Target, a DUF2911 domain-containing protein from Bacteroidota: MWGKRLLISAMFLSLLALVTTRAQEAAKPRPSPMAVTTVKYKDAYIKITYSQPLKRGREIFGSLVPYGQVWRLGANEATEITATKNISLNGFLLKAGTYSMFAIPQKDKWTIIINSELGLWGAYNYNYRLDVLRFDIPVQTTTGAIYEPFTLQFDQRNDVADLLILWDRIKLSIPVKFIN

Starting nanobody: DVQLVESGGGLVQPGGSLRLSCAASGRPLSDAATGWFRQAPGKAREFVVAIAPAGYTADAVSLEGRFTISRDNAKNTVYLQINSLRPEDTAVYYCASGREGSYGAYFSASSYAYWGQGTLVTVSS

Predicted starting complex, target first:
């Protein structure tokens, strides 16, 4: 009786080890994967967390992303920006903190929205009363390059950077400066 | 009907301070953004500062913190405190309010549906 119990216990422990190894396989990638972009100057940094949609041959602005409507600036969860110190965002003061980012696309300009509410899915629960900043950025066309997926990236020159919004042939550039 | 009435303009010395008021009727100012604009003689209307519905301010870094917006919800009034006044601050100052639910940029005059008549600030000279 003792030897049978010991053998059964050892077999169960071995089977549990095999099962736990296989059960820890990575989850399948989401269609619009999460991305993080950062920029750093001295002891200050900015981090943007977002999801990268793919157009997959579709028409984007005016169709997939309607003009004149609030858009999460990405996919899935709303885009979030964190600044560890006060910054200049398009010439406006943004205090250190974490914010959601949205946009309202138009043909020639986008209104960029910084909002104080976090953890939002898409723009479904967007509340304009919690907006921190709103400013317009002109739309540019990329020269020869096509961007897929939707991309946010920094182009830094010392204490200044351009936050680039890139998708397909569309480019926007938001001036950023580290305040000190 | 939304009406905005500015007051507090006048003649001040360089280096002085002034507080402008914008009293509103017809709707709570906190339901939309409120902005201050100014127009000097012969110049285009210029954005100064704005306050969001929740009380966040859109401050232009280039104005060096000399212009402070505040709102008193109980009085339905917005203020502009101007410190360290300079001759180039001479202008007519306008209060403007957006439509409820508007998504327009705070710095753009076209984002604001309701405007006061303006109040003149003259800095000595």
């Amino acid at each position: 009786m003792w030897g049978k119990r010991l053998l059964i216990s050892a077999m169960f422990l071995s089977l549990l080890a095999l099962v736990t190894t296989r059960a820890q396989e990575a989850a399948k990638p989401r269609p619009s994967p999460m991305a993080v972009t950062t920029v750093k100057y001295k002891d200050a940094y900015i981090k943007i967390t977002y999801s990268q949609p793919l157009k997959r041959g579709r028409e984007i602005f005016g169709s997939l992303v309607p003009y004149g409507q609030v858009w999460r600036l990405g996919a899935n969860e709303a885009t979030e920006i964190t600044a560890t110190k006060n910054i200049s965002l398009n010439g406006f003061l943004l205090k250190a903190g974490t914010y959601s980012m949205f946009a309202i696309p138009q043909k020639d300009k986008w209104t960029i929205i910084i909002n104080s509410e976090l953890g939002l899915w898409g723009a479904y629960n967007y509340n304009y009363r919690l907006d921190v900043l709103r400013f317009d950025i002109p739309v540019q066309t990329t020269t020869g390059a096509i961007y897929e997926p939707f991309t946010l990236q920094f182009d830094q020159r010392n204490d200044v950077a351009d936050l680039l919004i890139l998708w397909d042939r569309i480019k926007l550039s938001i001036p950023v400066k580290f305040i000190n | 009907d939304v009406q905005l009435v500015e007051s507090g303009g006048g003649l001040v010395q360089p280096g002085g301070s002034l507080r402008l008021s914008c009293a509103a009727s017809g709707r709570p100012l906190s339901d939309a953004a409120t902005g201050w604009f100014r127009q000097a003689p012969g110049k285009a209307r210029e954005f100064v500062v704005a306050i969001a519905p929740a009380g966040y301010t859109a401050d232009a870094v280039s104005l060096e913190g000399r212009f402070t917006i505040s709102r008193d919800n109980a009085k339905n009034t917005v203020y502009l405190q101007i410190n360290s006044l300079r001759p180039e601050d001479t202008a007519v100052y306008y209060c403007a309010s957006g439509r409820e639910g508007s998504y327009g940029a705070y710095f753009s005059a076209s984002s604001y549906a309701y405007w006061g008549q303006g109040t003149l600030v003259t800095v000595s000279s």

The site combined target strands, including Phe92–Leu93 and Val132–Asp136, with loops carrying Tyr126, Tyr128 and Arg129. The nanobody met it with all three complementarity-determining regions (CDRs) and the framework residues Phe47 and Val61. Numbering is sequential along each chain.

All structures here were predicted, and every verdict on binding was computed from their interfaces rather than measured. Each step made substitutions in the best nanobody so far, called the parent, and was compared with it.

## Step 1: positions 54 and 108

Ala54→Trp + Ser108→Lys changed a CDR2 residue that touched target Leu130 and paired backbones with Arg129, along with a CDR3 serine that had no steady contact. Predicted binding was far weaker, and the model found no reliable pose. Tryptophan may have crowded the backbone pairing, though the lysine could also have contributed.

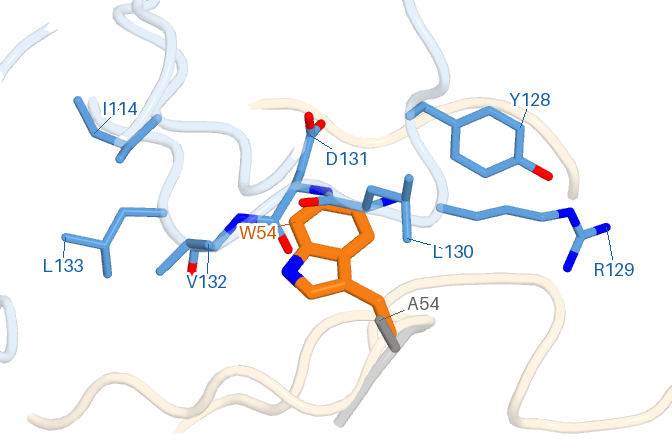
Ala54→Trp laid onto the parent's pose near Arg129 and Leu130, with the old side chain gray, the new one orange and target residues blue. Dashes in these pictures mark polar contacts in a single prediction; the text goes by what most predictions agree on, which may be fewer bonds.

## Step 2: positions 53 and 107

In Pro53→Thr + Phe107→Trp, the CDR2 proline had rested against target Tyr128 and Arg129, and the CDR3 phenylalanine against Phe92, Phe135 and Asp136. The variant was much less likely to bind, by the model. Its placement was uncertain, perhaps because CDR2 lost rigidity or the larger ring did not fit.

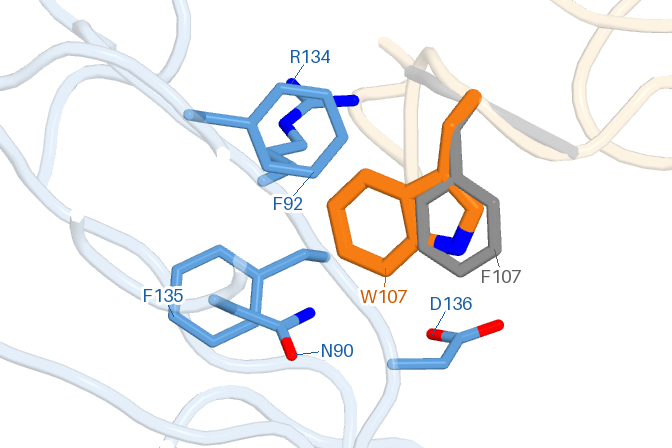
Phe107→Trp laid onto the parent's pose beside target Phe92, Phe135 and Asp136.

## Step 3: positions 100 and 105

Glu100→Ile + Ala105→Arg replaced two CDR3 residues, one salt-bridged to target Arg129 and the other lying against Phe135 and Asp136. The predicted effect was strongly negative, with no dependable complex. Removing an acid and adding a base plausibly suited this arginine-bearing surface poorly, but the pair could not show which mattered.

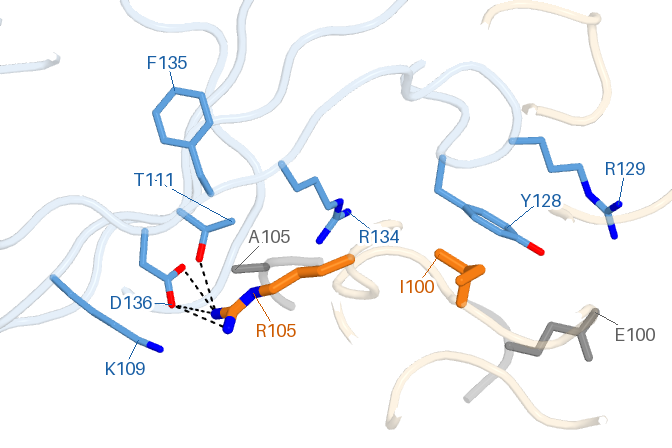
Glu100→Ile + Ala105→Arg with target Arg129, Arg134, Phe135 and Asp136.

## Step 4: position 103

Tyr103→Phe removed the hydroxyl from a CDR3 ring that contacted target Val70, Ile104, Tyr126 and Tyr128. Predicted binding was about the same, so the parent stayed. Phenylalanine kept only Tyr128 of that group, but added packing and a backbone hydrogen bond with Arg134, while nanobody Ser30 lost its bond to Arg129. Gains and losses may have balanced.

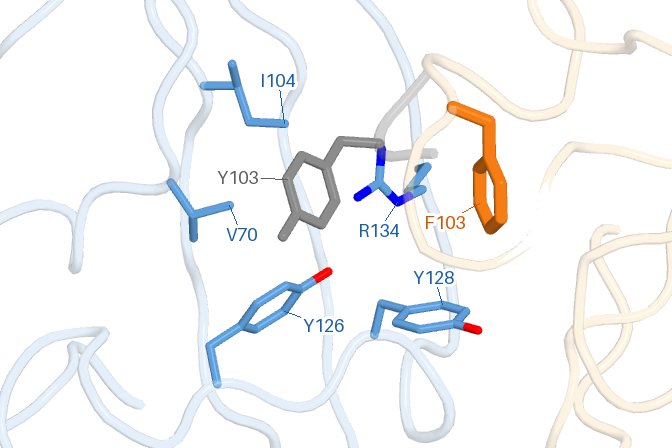
Tyr103→Phe among target Val70, Ile104, Tyr126, Tyr128 and Arg134.

## Step 5: positions 56 and 103

Tyr56→His + Tyr103→Phe combined the previous substitution with one in CDR2, where tyrosine had hydrogen-bonded to target Ser116 and lain against it and Val132. By the model, this variant was less likely to bind. His56 reached only Val132, Phe103 touched only Arg134, and nanobody Ser102 lost its bond to Arg134. Since Phe103 alone had been neutral, the smaller, more polar histidine was the likelier cause.

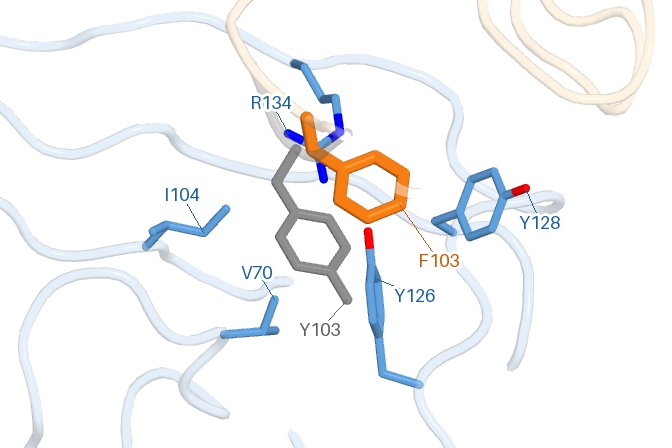
Tyr103→Phe in the double variant, with target Tyr126, Tyr128 and Arg134.

## Step 6: position 53

Pro53→Trp put a large aromatic group where CDR2 had met target Tyr128 and Arg129. Predicted binding became much weaker, and no trustworthy pose emerged. There was probably too little room against this target loop, and losing proline may also have altered the turn.

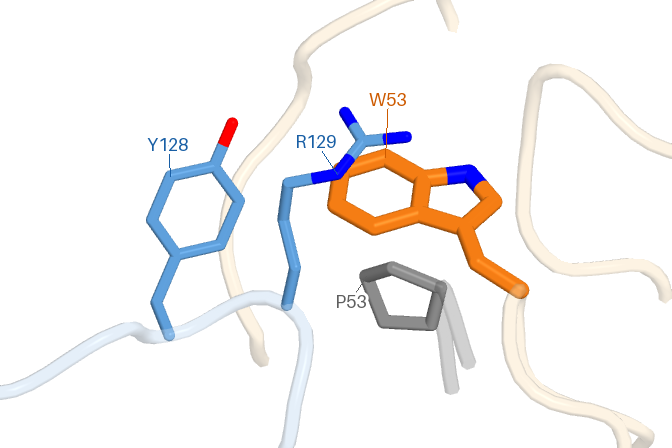
Pro53→Trp next to target Tyr128 and Arg129.

## Step 7: positions 53 and 105

Pro53→Thr + Ala105→Gly removed the proline ring beside target Tyr128 and Arg129 and the methyl group against Phe135 and Asp136. The model judged binding far less likely and could not settle on a pose. Both substitutions could have loosened their loops, but neither was tried alone.

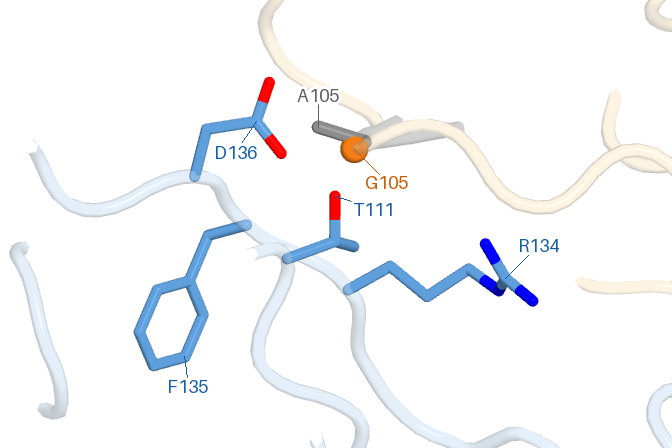
Ala105→Gly near target Arg134, Phe135 and Asp136.

## Step 8: positions 30 and 102

Ser30→Leu + Ser102→Glu altered serines in CDR1 and CDR3 whose backbones had hydrogen-bonded to target Arg129 and Arg134, respectively. The predicted effect was large and negative, leaving no credible arrangement to inspect. Larger side chains may have disturbed the loop shapes, although the earlier contacts did not identify a cause.

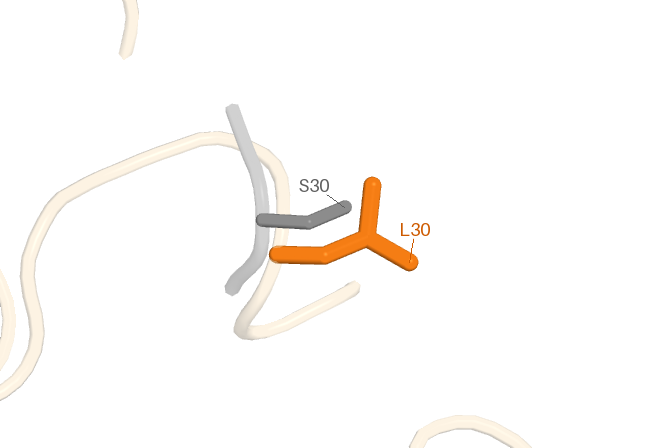
Ser30→Leu, with no target residue close enough to be drawn.

## Step 9: position 56

Tyr56→Asp exchanged the CDR2 ring on target Ser116 and Val132 for a short acid. Predicted binding was far weaker, with no convincing pose. Aspartate presumably could not cover the nonpolar valine, and it would have brought negative charge near target Asp131.

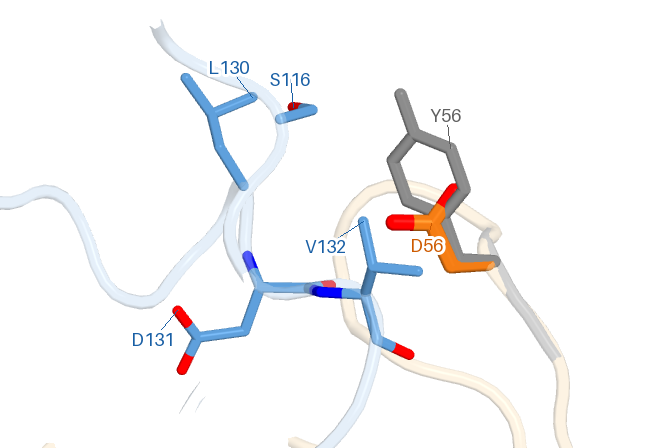
Tyr56→Asp laid onto the parent's pose near target Ser116, Asp131 and Val132.

## Step 10: position 103

Tyr103→Trp enlarged the CDR3 side chain sitting among target Val70, Ile104, Tyr126 and Tyr128. This made the nanobody much less likely to bind, by the model, and its position became uncertain. As phenylalanine had been tolerated, the double ring probably exceeded the available space.

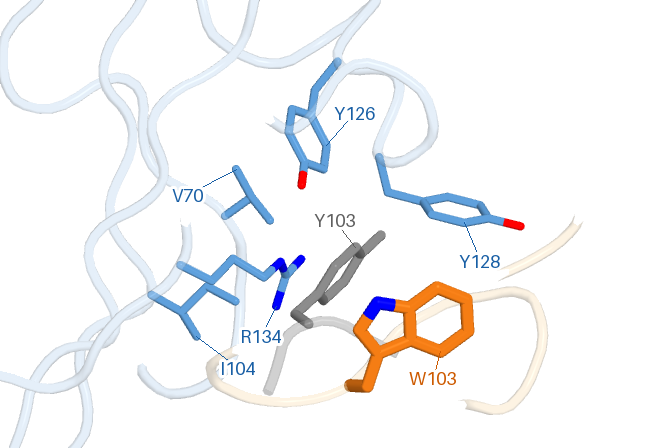
Tyr103→Trp with target Val70, Ile104, Tyr126 and Tyr128.

## Step 11: positions 59 and 108

Asp59→Phe + Ser108→His changed a CDR2 residue whose backbone paired with target Leu93, plus the CDR3 serine that lacked a steady partner. The predicted effect was sharply negative, and no reliable complex formed in the model. A bulky ring might have disrupted the pairing, but position 108 could not be excluded.

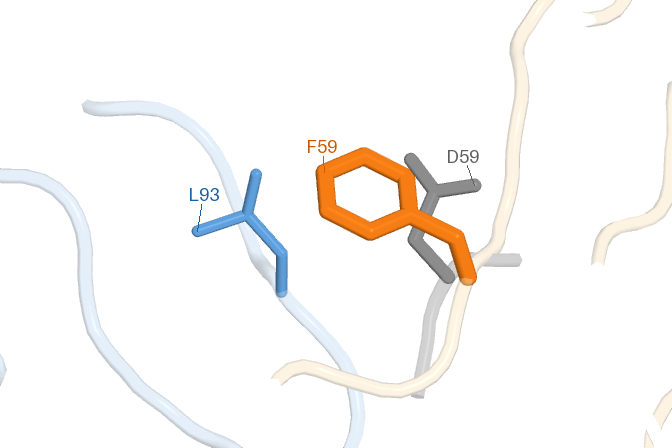
Asp59→Phe beside target Leu93.

## Step 12: positions 30 and 103

In Ser30→Gly + Tyr103→Leu, the CDR1 serine had made a backbone bond to target Arg129, and the CDR3 tyrosine had contacted Val70, Ile104, Tyr126 and Tyr128. Predicted binding was much stronger, and this variant became the parent.

Leu103 retained target Ile104, Tyr126 and Tyr128. Gly30 only grazed Arg129, and nanobody Pro53 no longer touched Tyr128. A compact, branched side chain may have fitted the hydrophobic patch better than a ring, or glycine may have relaxed CDR1. Neither substitution was isolated, so the gain belonged to the pair.

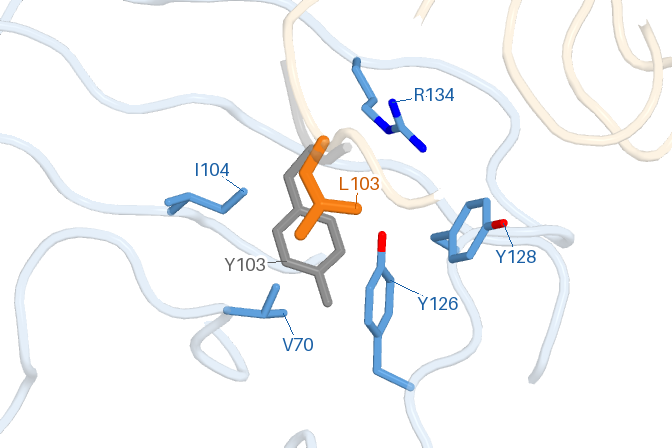
Tyr103→Leu among target Ile104, Tyr126 and Tyr128.

## Step 13: position 98

Gly98→Gln added a side chain at a CDR3 position with no steady target contact. The predicted effect was positive, and the substitution was carried forward. Gln98 formed a hydrogen bond to target Arg134. Its amide oxygen is a good acceptor for arginine, so this added interaction probably explained the gain.

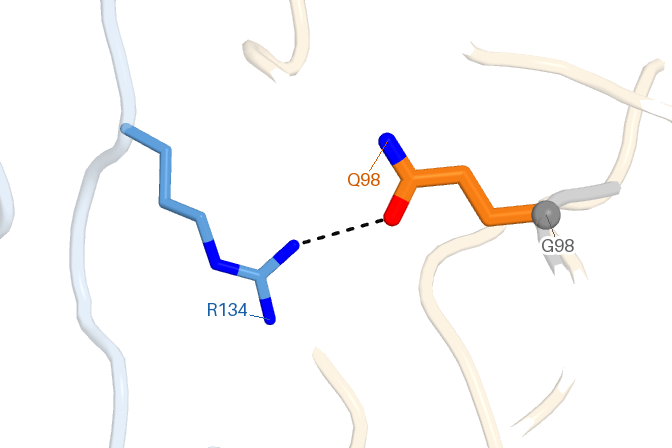
Gly98→Gln with target Arg134.

## Step 14: position 56

Tyr56→Phe deleted the hydroxyl from the CDR2 residue that had hydrogen-bonded to target Ser116 and rested on it and Val132. The likelihood of binding was essentially unchanged in the model, and tyrosine was retained. Phe56 kept both packing contacts without the bond. Together with the histidine and aspartate results, this suggested that the broad nonpolar ring mattered more than its hydroxyl.

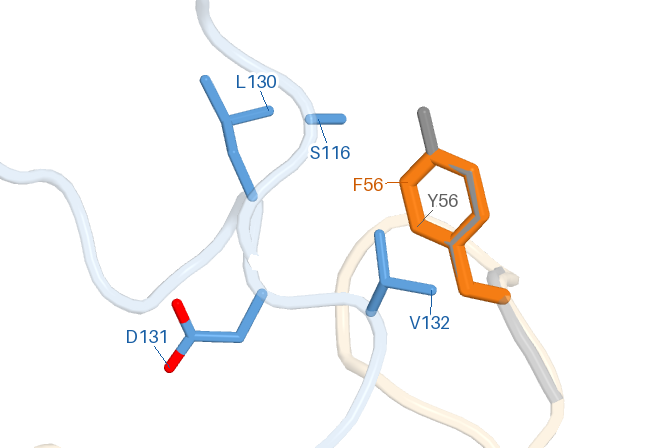
Tyr56→Phe against target Ser116 and Val132.

## Step 15: positions 53 and 104

Pro53→Ala + Gly104→Met replaced the CDR2 proline on target Arg129 and a CDR3 glycine whose backbone bonded to Arg134. The predicted effect was neutral, and neither was adopted. Both contacts survived, although nanobody Asp31 lost its backbone bond to target Tyr128. A small side chain apparently sufficed at 53, while methionine added no packing of its own.

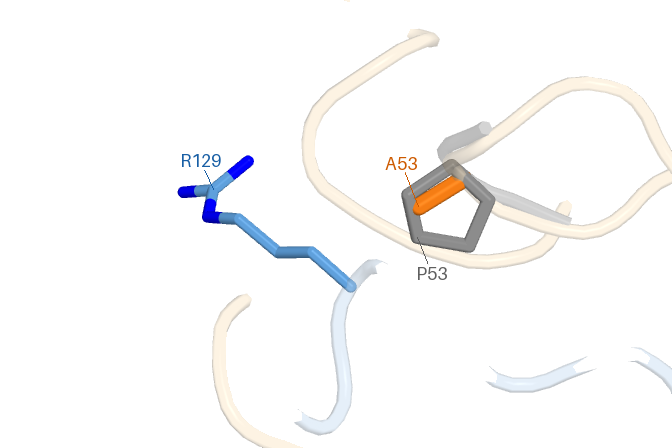
Pro53→Ala beside target Arg129.

## Step 16: position 105

Ala105→Arg was made alone, at a CDR3 position that touched target Phe135 in this parent. Predicted binding was far weaker, and the pose could not be trusted. A long, charged side chain probably did not fit against the strand, especially near target Arg134. This suggested that arginine alone could have accounted for step 3.

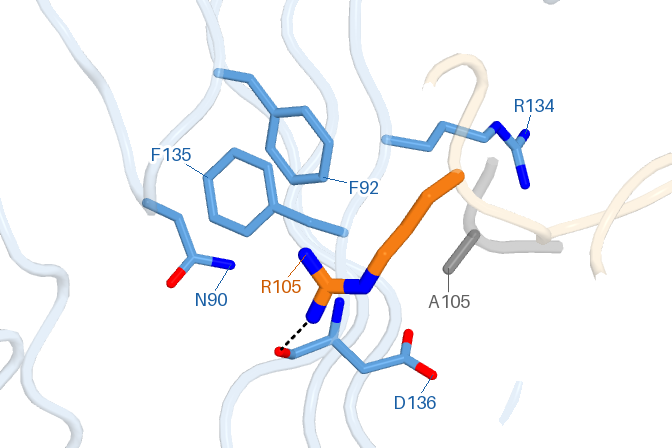
Ala105→Arg near target Phe92, Arg134, Phe135 and Asp136.

## Step 17: position 59

Asp59→Thr altered the CDR2 residue paired with the backbone of target Leu93. The variant was less likely to bind, by the model, and was set aside.

Thr59 kept the pairing and added packing on Leu93. Nanobody Ala60, Val61 and Glu64 gained contact with target Phe92, Ile179 and Leu93, respectively, while Val61 stopped packing on Gly91 and Phe107 left Asp136. These shifts did not clearly explain the decline, and the added contacts brought no net predicted benefit.

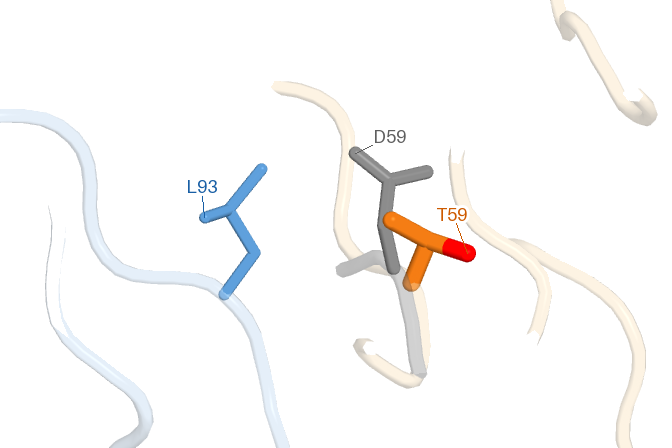
Asp59→Thr next to target Leu93.

## Step 18: position 107

Phe107→Asn placed a small amide where the CDR3 ring had contacted target Phe92, Phe135 and Asp136. Predicted binding was stronger, and the substitution was kept. Asn107 touched only Phe92, which nanobody Ala58 now reached too. Less bulk may have let CDR2 settle against the target, though the contacts alone did not establish why the design improved.

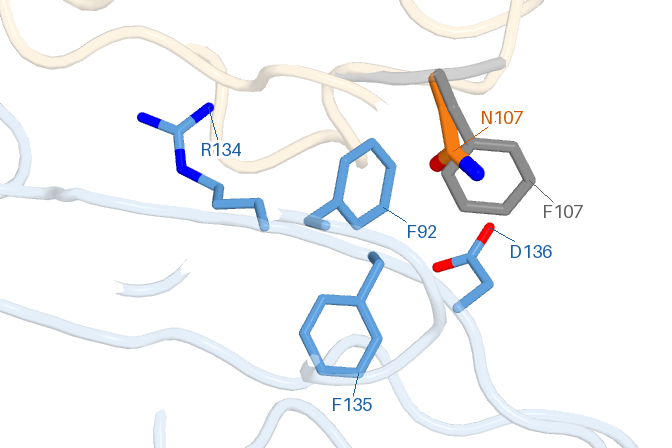
Phe107→Asn with target Phe92, Phe135 and Asp136.

## The design and its target

The best design carried Ser30→Gly + Gly98→Gln + Tyr103→Leu + Phe107→Asn. It had a confidently modelled interface and was far more likely to bind than the starting nanobody, by the model.

Final sequence: DVQLVESGGGLVQPGGSLRLSCAASGRPLGDAATGWFRQAPGKAREFVVAIAPAGYTADAVSLEGRFTISRDNAKNTVYLQINSLRPEDTAVYYCASQREGSLGAYNSASSYAYWGQGTLVTVSS

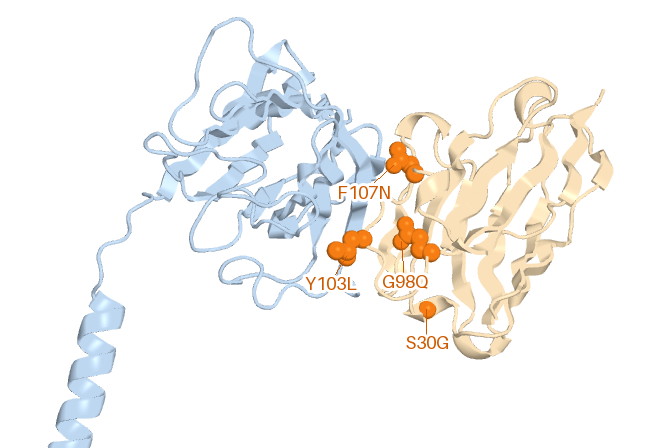
The final complex, with the target pale blue, the nanobody pale orange and the substituted side chains as orange spheres.

The predictions favored an interface built around target Arg129, Arg134 and the Gly91–Leu93 edge. Arg129 formed salt bridges with nanobody Asp31 and Glu100 and paired backbones with Ala54. Arg134 bonded to the backbone at nanobody positions 102, 104 and 106, and an added glutamine at 98 improved predicted binding. Nanobody Asp59 and Val61 paired with the edge, while Phe47, Ala58, Val61 and Asn107 surrounded target Phe92. Several of these contacts were never tested individually.

For side chains, the predictions favored leucine at 103 against target Ile104, Tyr126 and Tyr128, in combination with glycine at 30. They also favored tyrosine or phenylalanine at 56 over target Val132, proline or alanine at 53, alanine at 105, aspartate over threonine at 59, and asparagine over phenylalanine at 107.

The clearest things to avoid were tryptophan at 53 or 103, aspartate at 56 and arginine at 105, each of which sharply weakened predicted binding on its own. Histidine at 56 also looked unfavorable. Overall, the model favored preserved backbone pairing, polar partners for the target's arginines and modest side chains where the loops lay close to its surface.